Designing a minibinder against biotin carboxyl carrier protein

The target is the biotin carboxyl carrier protein of acetyl-CoA carboxylase from Rhodobacterales.

Target sequence: MAAPAPAAGSATEDPASHPGAVTSPMVGTVYMQAEPGAPAFVSVGTQVSEGDTLLIIEAMKTMNHIPAPRGGTVKRILIEDGAAVEYGAPLMIIE

Starting binder sequence: GEEAIREVLAGFPEEDRREFWRAYGEAKRRLSPEALQDLYFVMWTLSRKNRVSQAQWRVLKRAEEALRRAAQ

Computed backbone of the complex, before any changes:
Amino acid sequence: MAAPAPAAGSATEDPASHPGAVTSPMVGTVYMQAEPGAPAFVSVGTQVSEGDTLLIIEAMKTMNHIPAPRGGTVKRILIEDGAAVEYGAPLMIIE
Amino acid sequence: GEEAIREVLAGFPEEDRREFWRAYGEAKRRLSPEALQDLYFVMWTLSRKNRVSQAQWRVLKRAEEALRRAAQ
Repeated sequence: MAAPAPAAGSATEDPASHPGAVTSPMVGTVYMQAEPGAPAFVSVGTQVSEGDTLLIIEAMKTMNHIPAPRGGTVKRILIEDGAAVEYGAPLMIIE
Repeated sequence: GEEAIREVLAGFPEEDRREFWRAYGEAKRRLSPEALQDLYFVMWTLSRKNRVSQAQWRVLKRAEEALRRAAQ
């Protein structure tokens, strides 16, 4: 059986509305590493500066590096490596 | 060179080796942004599929970068 949806009835649980949310600027496929065989750009607990690459979104064979919009610590990663995302999809929380 | 590439590809299924050489050959022949982009995408997808190491990836990347320089 499919896992239940996130706790019903909480409008405050929309990750895309979180003040620290980083959302996808495009439709595509997420890759979490700079190159095959490498560790991920970030994991929960990673400290980033504004402009650091967080992940790649591939669209139409173009590898688009997605920069941190601010410095902080990665608190949550909301997508999986290889996942498809749409415009505005929440990717992670940086605080 | 191409001998180092061949060593990386030795562990790939035949269809994957053929796909790489198709894309590489087109990139080498055309030296166009489109062909180079296709080569990079093929390298990326095949490298993930075949679980290449970082060292192996760098071999392929070095070859792709040489073609990018030749295209400038």

All structures and binding effects described here are computed predictions rather than experimental measurements.

What happens with valine in place of the binder's Trp44 and tryptophan in place of Ser47? Both sit on helix 3, where Trp44 lies against target Tyr31, Ala34, Glu35, Pro36, Ile56 and Met63, and Ser47 meets target Pro36.

Result: Predicted binding is greatly reduced, and no reliable bound arrangement emerges. Losing the broad ring at 44 is a plausible cause, though the new bulk at 47 could also contribute.

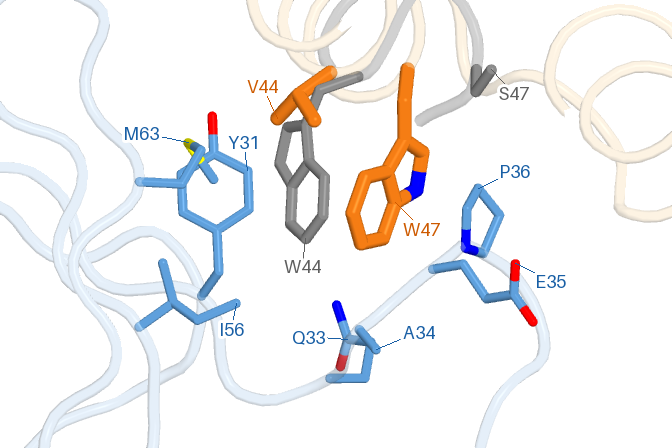
Valine in place of Trp44 and tryptophan in place of Ser47 near target Tyr31, Pro36 and Met63, with old side chains gray, new ones orange and target residues blue. Only one of the repeated predictions is pictured each time, with dashes for its possible hydrogen bonds; only those that persist from model to model count as bonds in the text.

What about tyrosine in place of Arg48? This helix 3 arginine rests on target Tyr31 and Pro36 and forms a salt bridge with target Asp81.

Result: Predicted binding is improved, and this variant becomes the incumbent, the design that further mutations build on. Tyr48 contacts target Tyr31 and Asp81 and hydrogen-bonds to the latter, while binder Trp44 loses touch with target Ala34. An aromatic ring may suit this surface better than a flexible, charged chain.

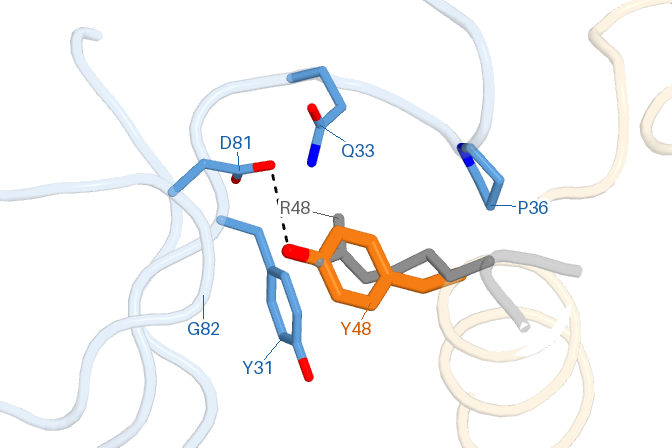
Tyrosine in place of Arg48, beside target Tyr31, Pro36 and Asp81.

How does the binder fare with valine in place of Tyr48 and serine in place of Gln54? Tyr48 engages target Tyr31 and Asp81, while Gln54, on helix 4, hydrogen-bonds to target Glu35 and lies against Gly37 and Ala38.

Result: The pair reduces predicted binding. Val48 keeps only target Tyr31, and Ser54 just grazes target Pro36 and Gly37. Either shortened side chain could be responsible.

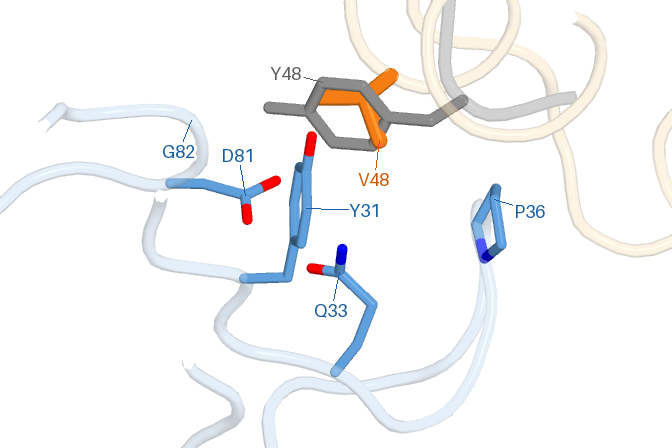
Valine in place of Tyr48, with target Tyr31, Pro36 and Asp81.

What does valine in place of Tyr48 do alone? It again removes the ring that meets target Tyr31 and Asp81.

Result: Predicted binding is reduced. Val48 reaches target Tyr31 and Pro36 but not Asp81, suggesting that a small branched side chain covers this patch less well.

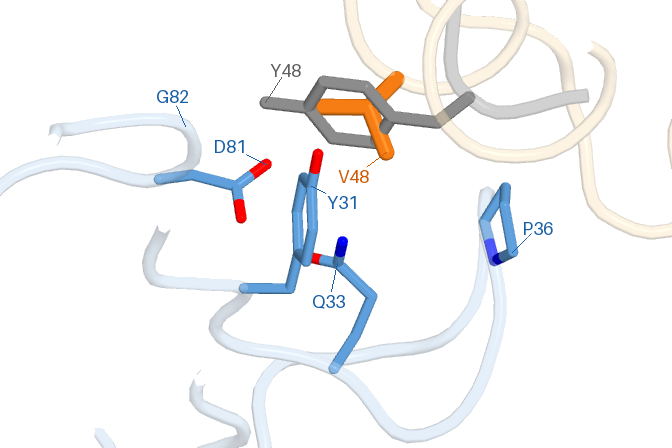
Valine in place of Tyr48, near target Tyr31, Gln33 and Asp81.

And serine in place of Gln54 alone? This removes the amide that hydrogen-bonds to target Glu35.

Result: Predicted binding is essentially unchanged, so the incumbent keeps Gln54. Ser54 hydrogen-bonds to the backbone of target Gly37, and binder Tyr48 to that of target Gly82. The valine therefore probably explains the earlier pair's decline.

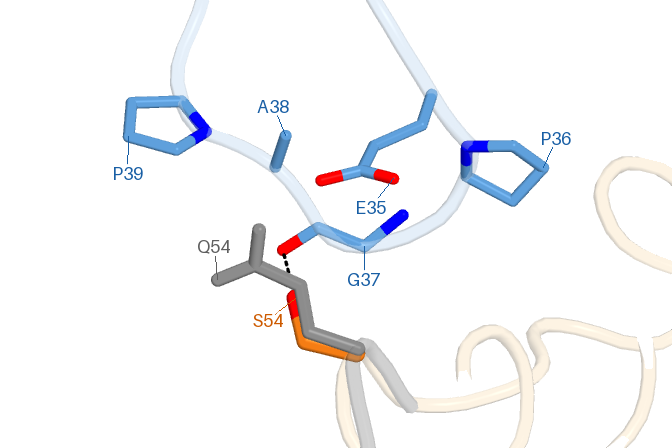
Serine in place of Gln54, alongside target Glu35, Gly37 and Ala38.

What follows from phenylalanine in place of Tyr48? The ring that meets target Tyr31 stays, but the hydroxyl available to target Asp81 goes.

Result: There is little change in predicted binding, and Tyr48 stays. Phe48 lies against target Tyr31, Gln33, Glu35 and Pro36, and binder Arg58 gains a salt bridge to target Glu35. The bond to Asp81 appears dispensable, although these new contacts may be compensating.

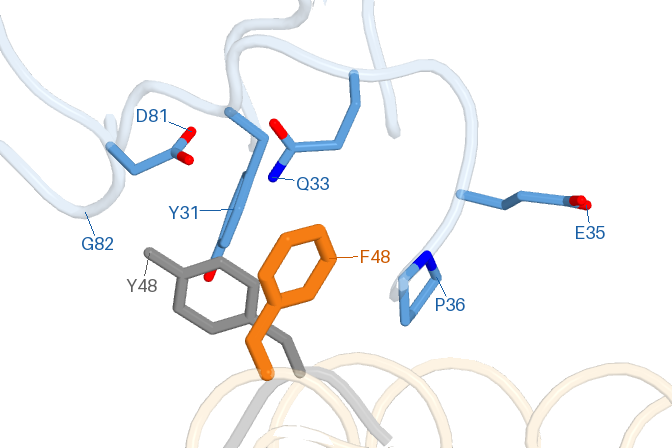
Phenylalanine in place of Tyr48, among target Tyr31, Gln33, Glu35, Pro36 and Asp81.

What if the binder has isoleucine in place of Tyr40 and tyrosine in place of Gln54? In the incumbent, Tyr40 on helix 3 only brushes target Met63, and Gln54 contacts target Glu35, Gly37 and Ala38.

Result: Predicted binding is sharply reduced. Tyr54 keeps the glutamine's partners, but Ile40 makes no lasting contact. Binder Gln37 loses its hydrogen bond to target Thr62, though Trp44 regains target Ala34. The missing ring at 40 may matter, but neither mutation is tested alone.

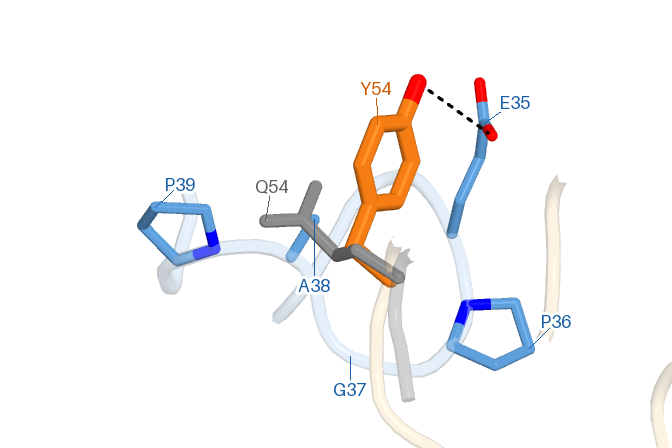
Tyrosine in place of Gln54, next to target Glu35, Gly37 and Ala38.

How does serine in place of Tyr48 compare? It offers a hydroxyl without the ring that spans target Tyr31 and Asp81.

Result: This greatly reduces predicted binding. Ser48 merely skims target Pro36, although binder Trp44 picks up target Ala34. With the rest of this design fixed, aromatic rings do best at 48, valine worse and serine much worse, which suggests that nonpolar coverage matters.

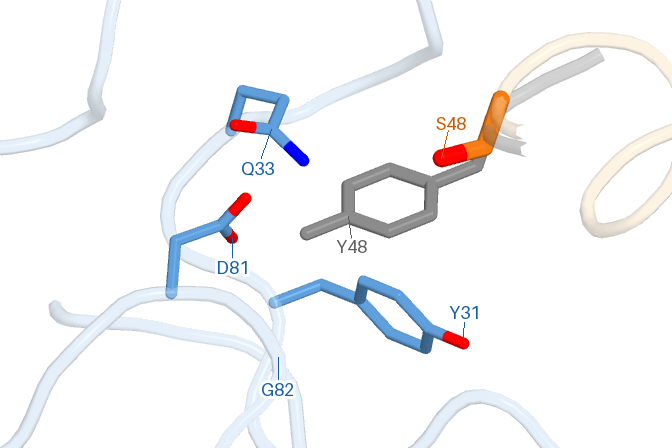
Serine in place of Tyr48, shown with target Tyr31 and Asp81.

What is the effect of phenylalanine in place of Tyr40, which lightly touches target Met63?

Result: Predicted binding is about the same, and the incumbent stands. Phe40 settles against target Met63, binder Trp44 gains target Ala34, and binder Tyr48 bonds to the backbone of target Gly82. The hydroxyl at 40 seems to add little.

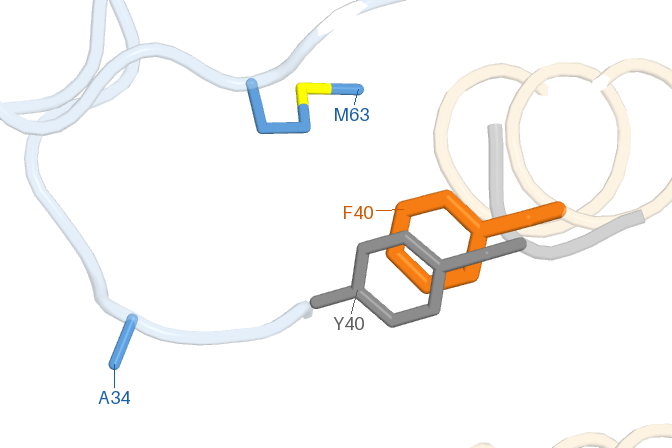
Phenylalanine in place of Tyr40, near target Ala34 and Met63.

What comes of combining valine in place of Phe41, phenylalanine in place of Trp44 and valine in place of Tyr48? Along helix 3, Phe41 meets target Glu58 and Lys61, Trp44 covers target Tyr31, Glu35, Pro36 and Met63, and Tyr48 engages target Tyr31 and Asp81.

Result: Predicted binding is improved, and all three mutations enter the incumbent. Val41 keeps the same partners, Phe44 adds target Ala34 to the tryptophan's set, and Val48 rests on target Tyr31 and Pro36. Binder Gln37 shifts its hydrogen bond from target Thr62 to the backbone of Lys61, binder Thr45 gains one to target Tyr31, and binder Gln54 loses its bond to target Glu35.

Valine at 48 is unfavorable alone, so its cost is either outweighed or removed here. Smaller side chains may let the helix seat differently, but no single mutation can take the credit.

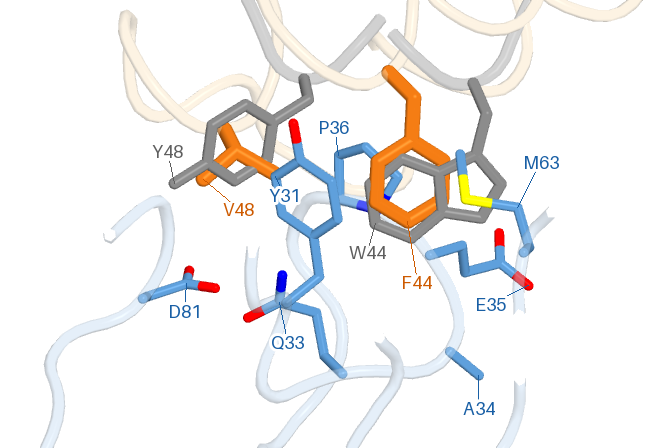
Phenylalanine in place of Trp44 and valine in place of Tyr48, with target Tyr31, Ala34, Pro36 and Met63.

What about alanine in place of Thr45 and glycine in place of Ser47? On helix 3, Thr45 hydrogen-bonds to target Tyr31, and Ser47 sits against target Pro36.

Result: Together they improve predicted binding, and both are carried forward. Ala45 only grazes target Tyr31, as Gly47 does target Pro36. These lighter contacts do not explain the gain.

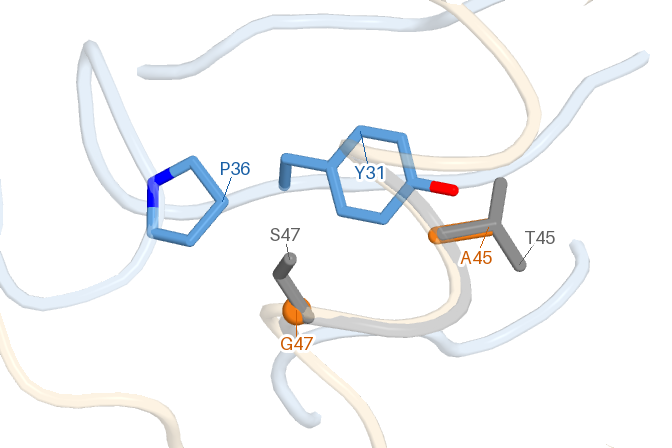
Alanine in place of Thr45 and glycine in place of Ser47, beside target Tyr31 and Pro36.

How does the new incumbent respond to leucine in place of Val48 and tryptophan in place of Gln54? Val48 touches target Tyr31 and Pro36, and Gln54 lies along target Gly37 and Ala38.

Result: Predicted binding is strongly reduced. Leu48 keeps the valine's partners and adds target Gln33, while Trp54 trades target Gly37 and Ala38 for Glu35. The extra bulk may disturb the fit, though it is unclear at which position.

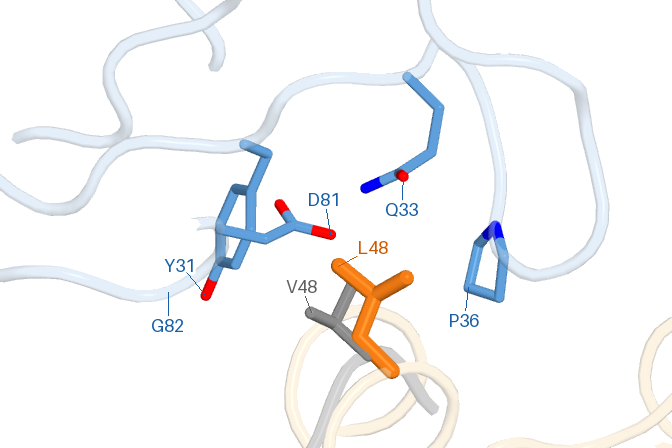
Leucine in place of Val48, near target Tyr31, Gln33 and Pro36.

What happens with glutamate in place of Asp38 and arginine in place of Val41? Asp38, on helix 3, forms a salt bridge with target Lys61, and Val41 contacts target Glu58 and Lys61.

Result: Predicted binding is greatly reduced. Both new residues keep the same contacts, so these offer no explanation. Perhaps the longer chains cost more to hold still, or arginine's positive charge sits poorly beside target Lys61.

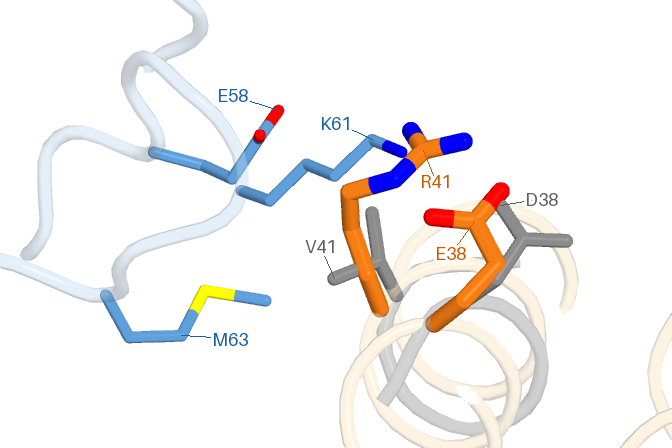
Glutamate in place of Asp38 and arginine in place of Val41, with target Glu58, Lys61 and Met63.

What of lysine in place of Ala45, isoleucine in place of Val52 and glutamine in place of Arg58? Ala45 brushes target Tyr31, the loop residue Val52 skims target Pro36 and Gly37, and Arg58 on helix 4 has no persistent partner.

Result: The variant leaves predicted binding roughly unchanged and is not kept. Ile52 rests on target Pro36, while Lys45 and Gln58 make glancing contact with target Tyr31 and Glu35, respectively. These positions may be peripheral enough to tolerate the changes, or their effects may cancel.

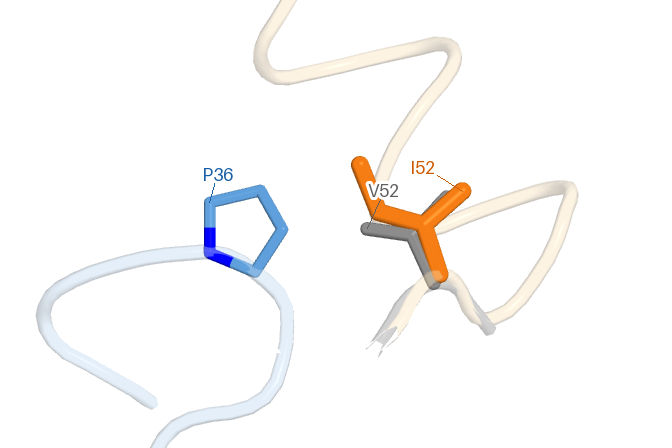
Isoleucine in place of Val52, beside target Pro36.

How do asparagine in place of Val41 and serine in place of Gly47 fare? Val41 lies against target Glu58 and Lys61, and Gly47 scarcely reaches target Pro36.

Result: Predicted binding is reduced. Asn41 keeps both partners and adds a hydrogen bond to the backbone of target Lys61, and Ser47 sits more fully on target Pro36. Stripping water from these polar groups may cost more than the added contacts return.

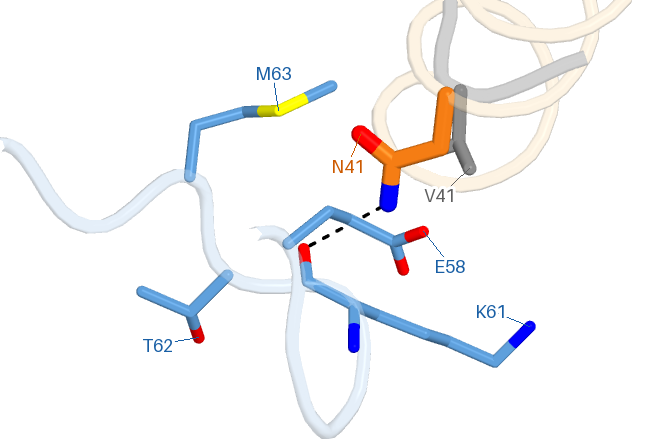
Asparagine in place of Val41, near target Glu58, Lys61 and Thr62.

What about glutamine in place of Val41 and asparagine in place of Phe44? Val41 meets target Glu58 and Lys61, and Phe44 spans target Tyr31, Ala34, Glu35, Pro36 and Met63.

Result: Predicted binding is severely reduced, and the binder cannot be placed on the target with confidence. Both variants lacking a ring at 44 end this way, which points to an aromatic anchor, though each carries a second mutation.

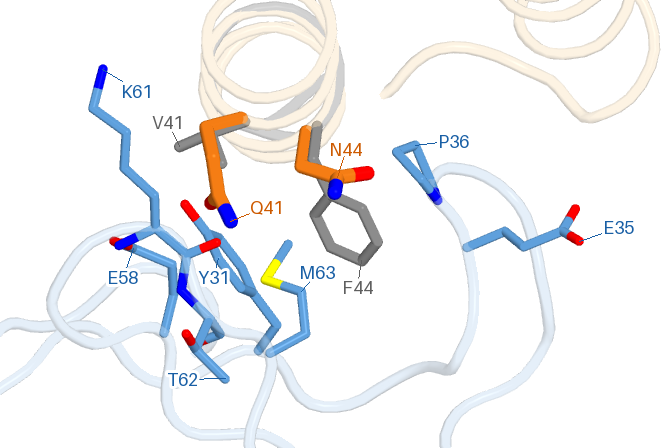
Glutamine in place of Val41 and asparagine in place of Phe44, laid onto the incumbent's pose near target Tyr31, Pro36, Lys61 and Met63.

The best design overall is the incumbent carrying Val41, Phe44, Ala45, Gly47 and Val48. Its predicted binding is greatly improved over the start, and its interface is modelled with confidence.

Final binder sequence: GEEAIREVLAGFPEEDRREFWRAYGEAKRRLSPEALQDLYVVMFALGVKNRVSQAQWRVLKRAEEALRRAAQ

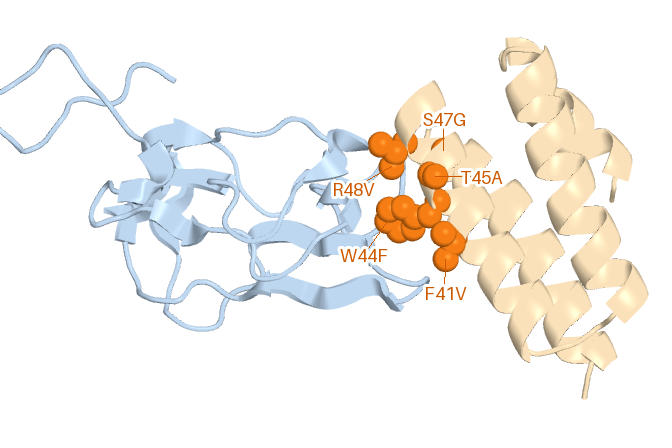
The whole final complex, with the target pale blue, the binder pale orange and side chains that differ from the start as orange spheres.

For this target, the predictions favor an aromatic residue at binder position 44, spread across target Tyr31, Ala34, Glu35, Pro36 and Met63. The best combination flanks phenylalanine there with valines, at 41 against target Glu58 and Lys61 and at 48 against target Tyr31 and Pro36, and adds small residues at 45 and 47. Alongside Phe41 and Trp44, however, position 48 does better with a ring, so these positions are best chosen together.

Around that center, the favored design keeps a ring at 40 on target Met63, with Gln37 bonding to the backbone of target Lys61 and Asp38 pairing with its charge. From helix 4, Gln54 covers target Gly37 and Ala38, while Trp57, never mutated, hydrogen-bonds to target Glu35 and rests on Pro36.

The predictions disfavor serine at 48. On the less certain evidence of paired mutations, they also argue against losing the ring at 40 or 44, putting polar or charged residues at 41, and enlarging 48 and 54 together.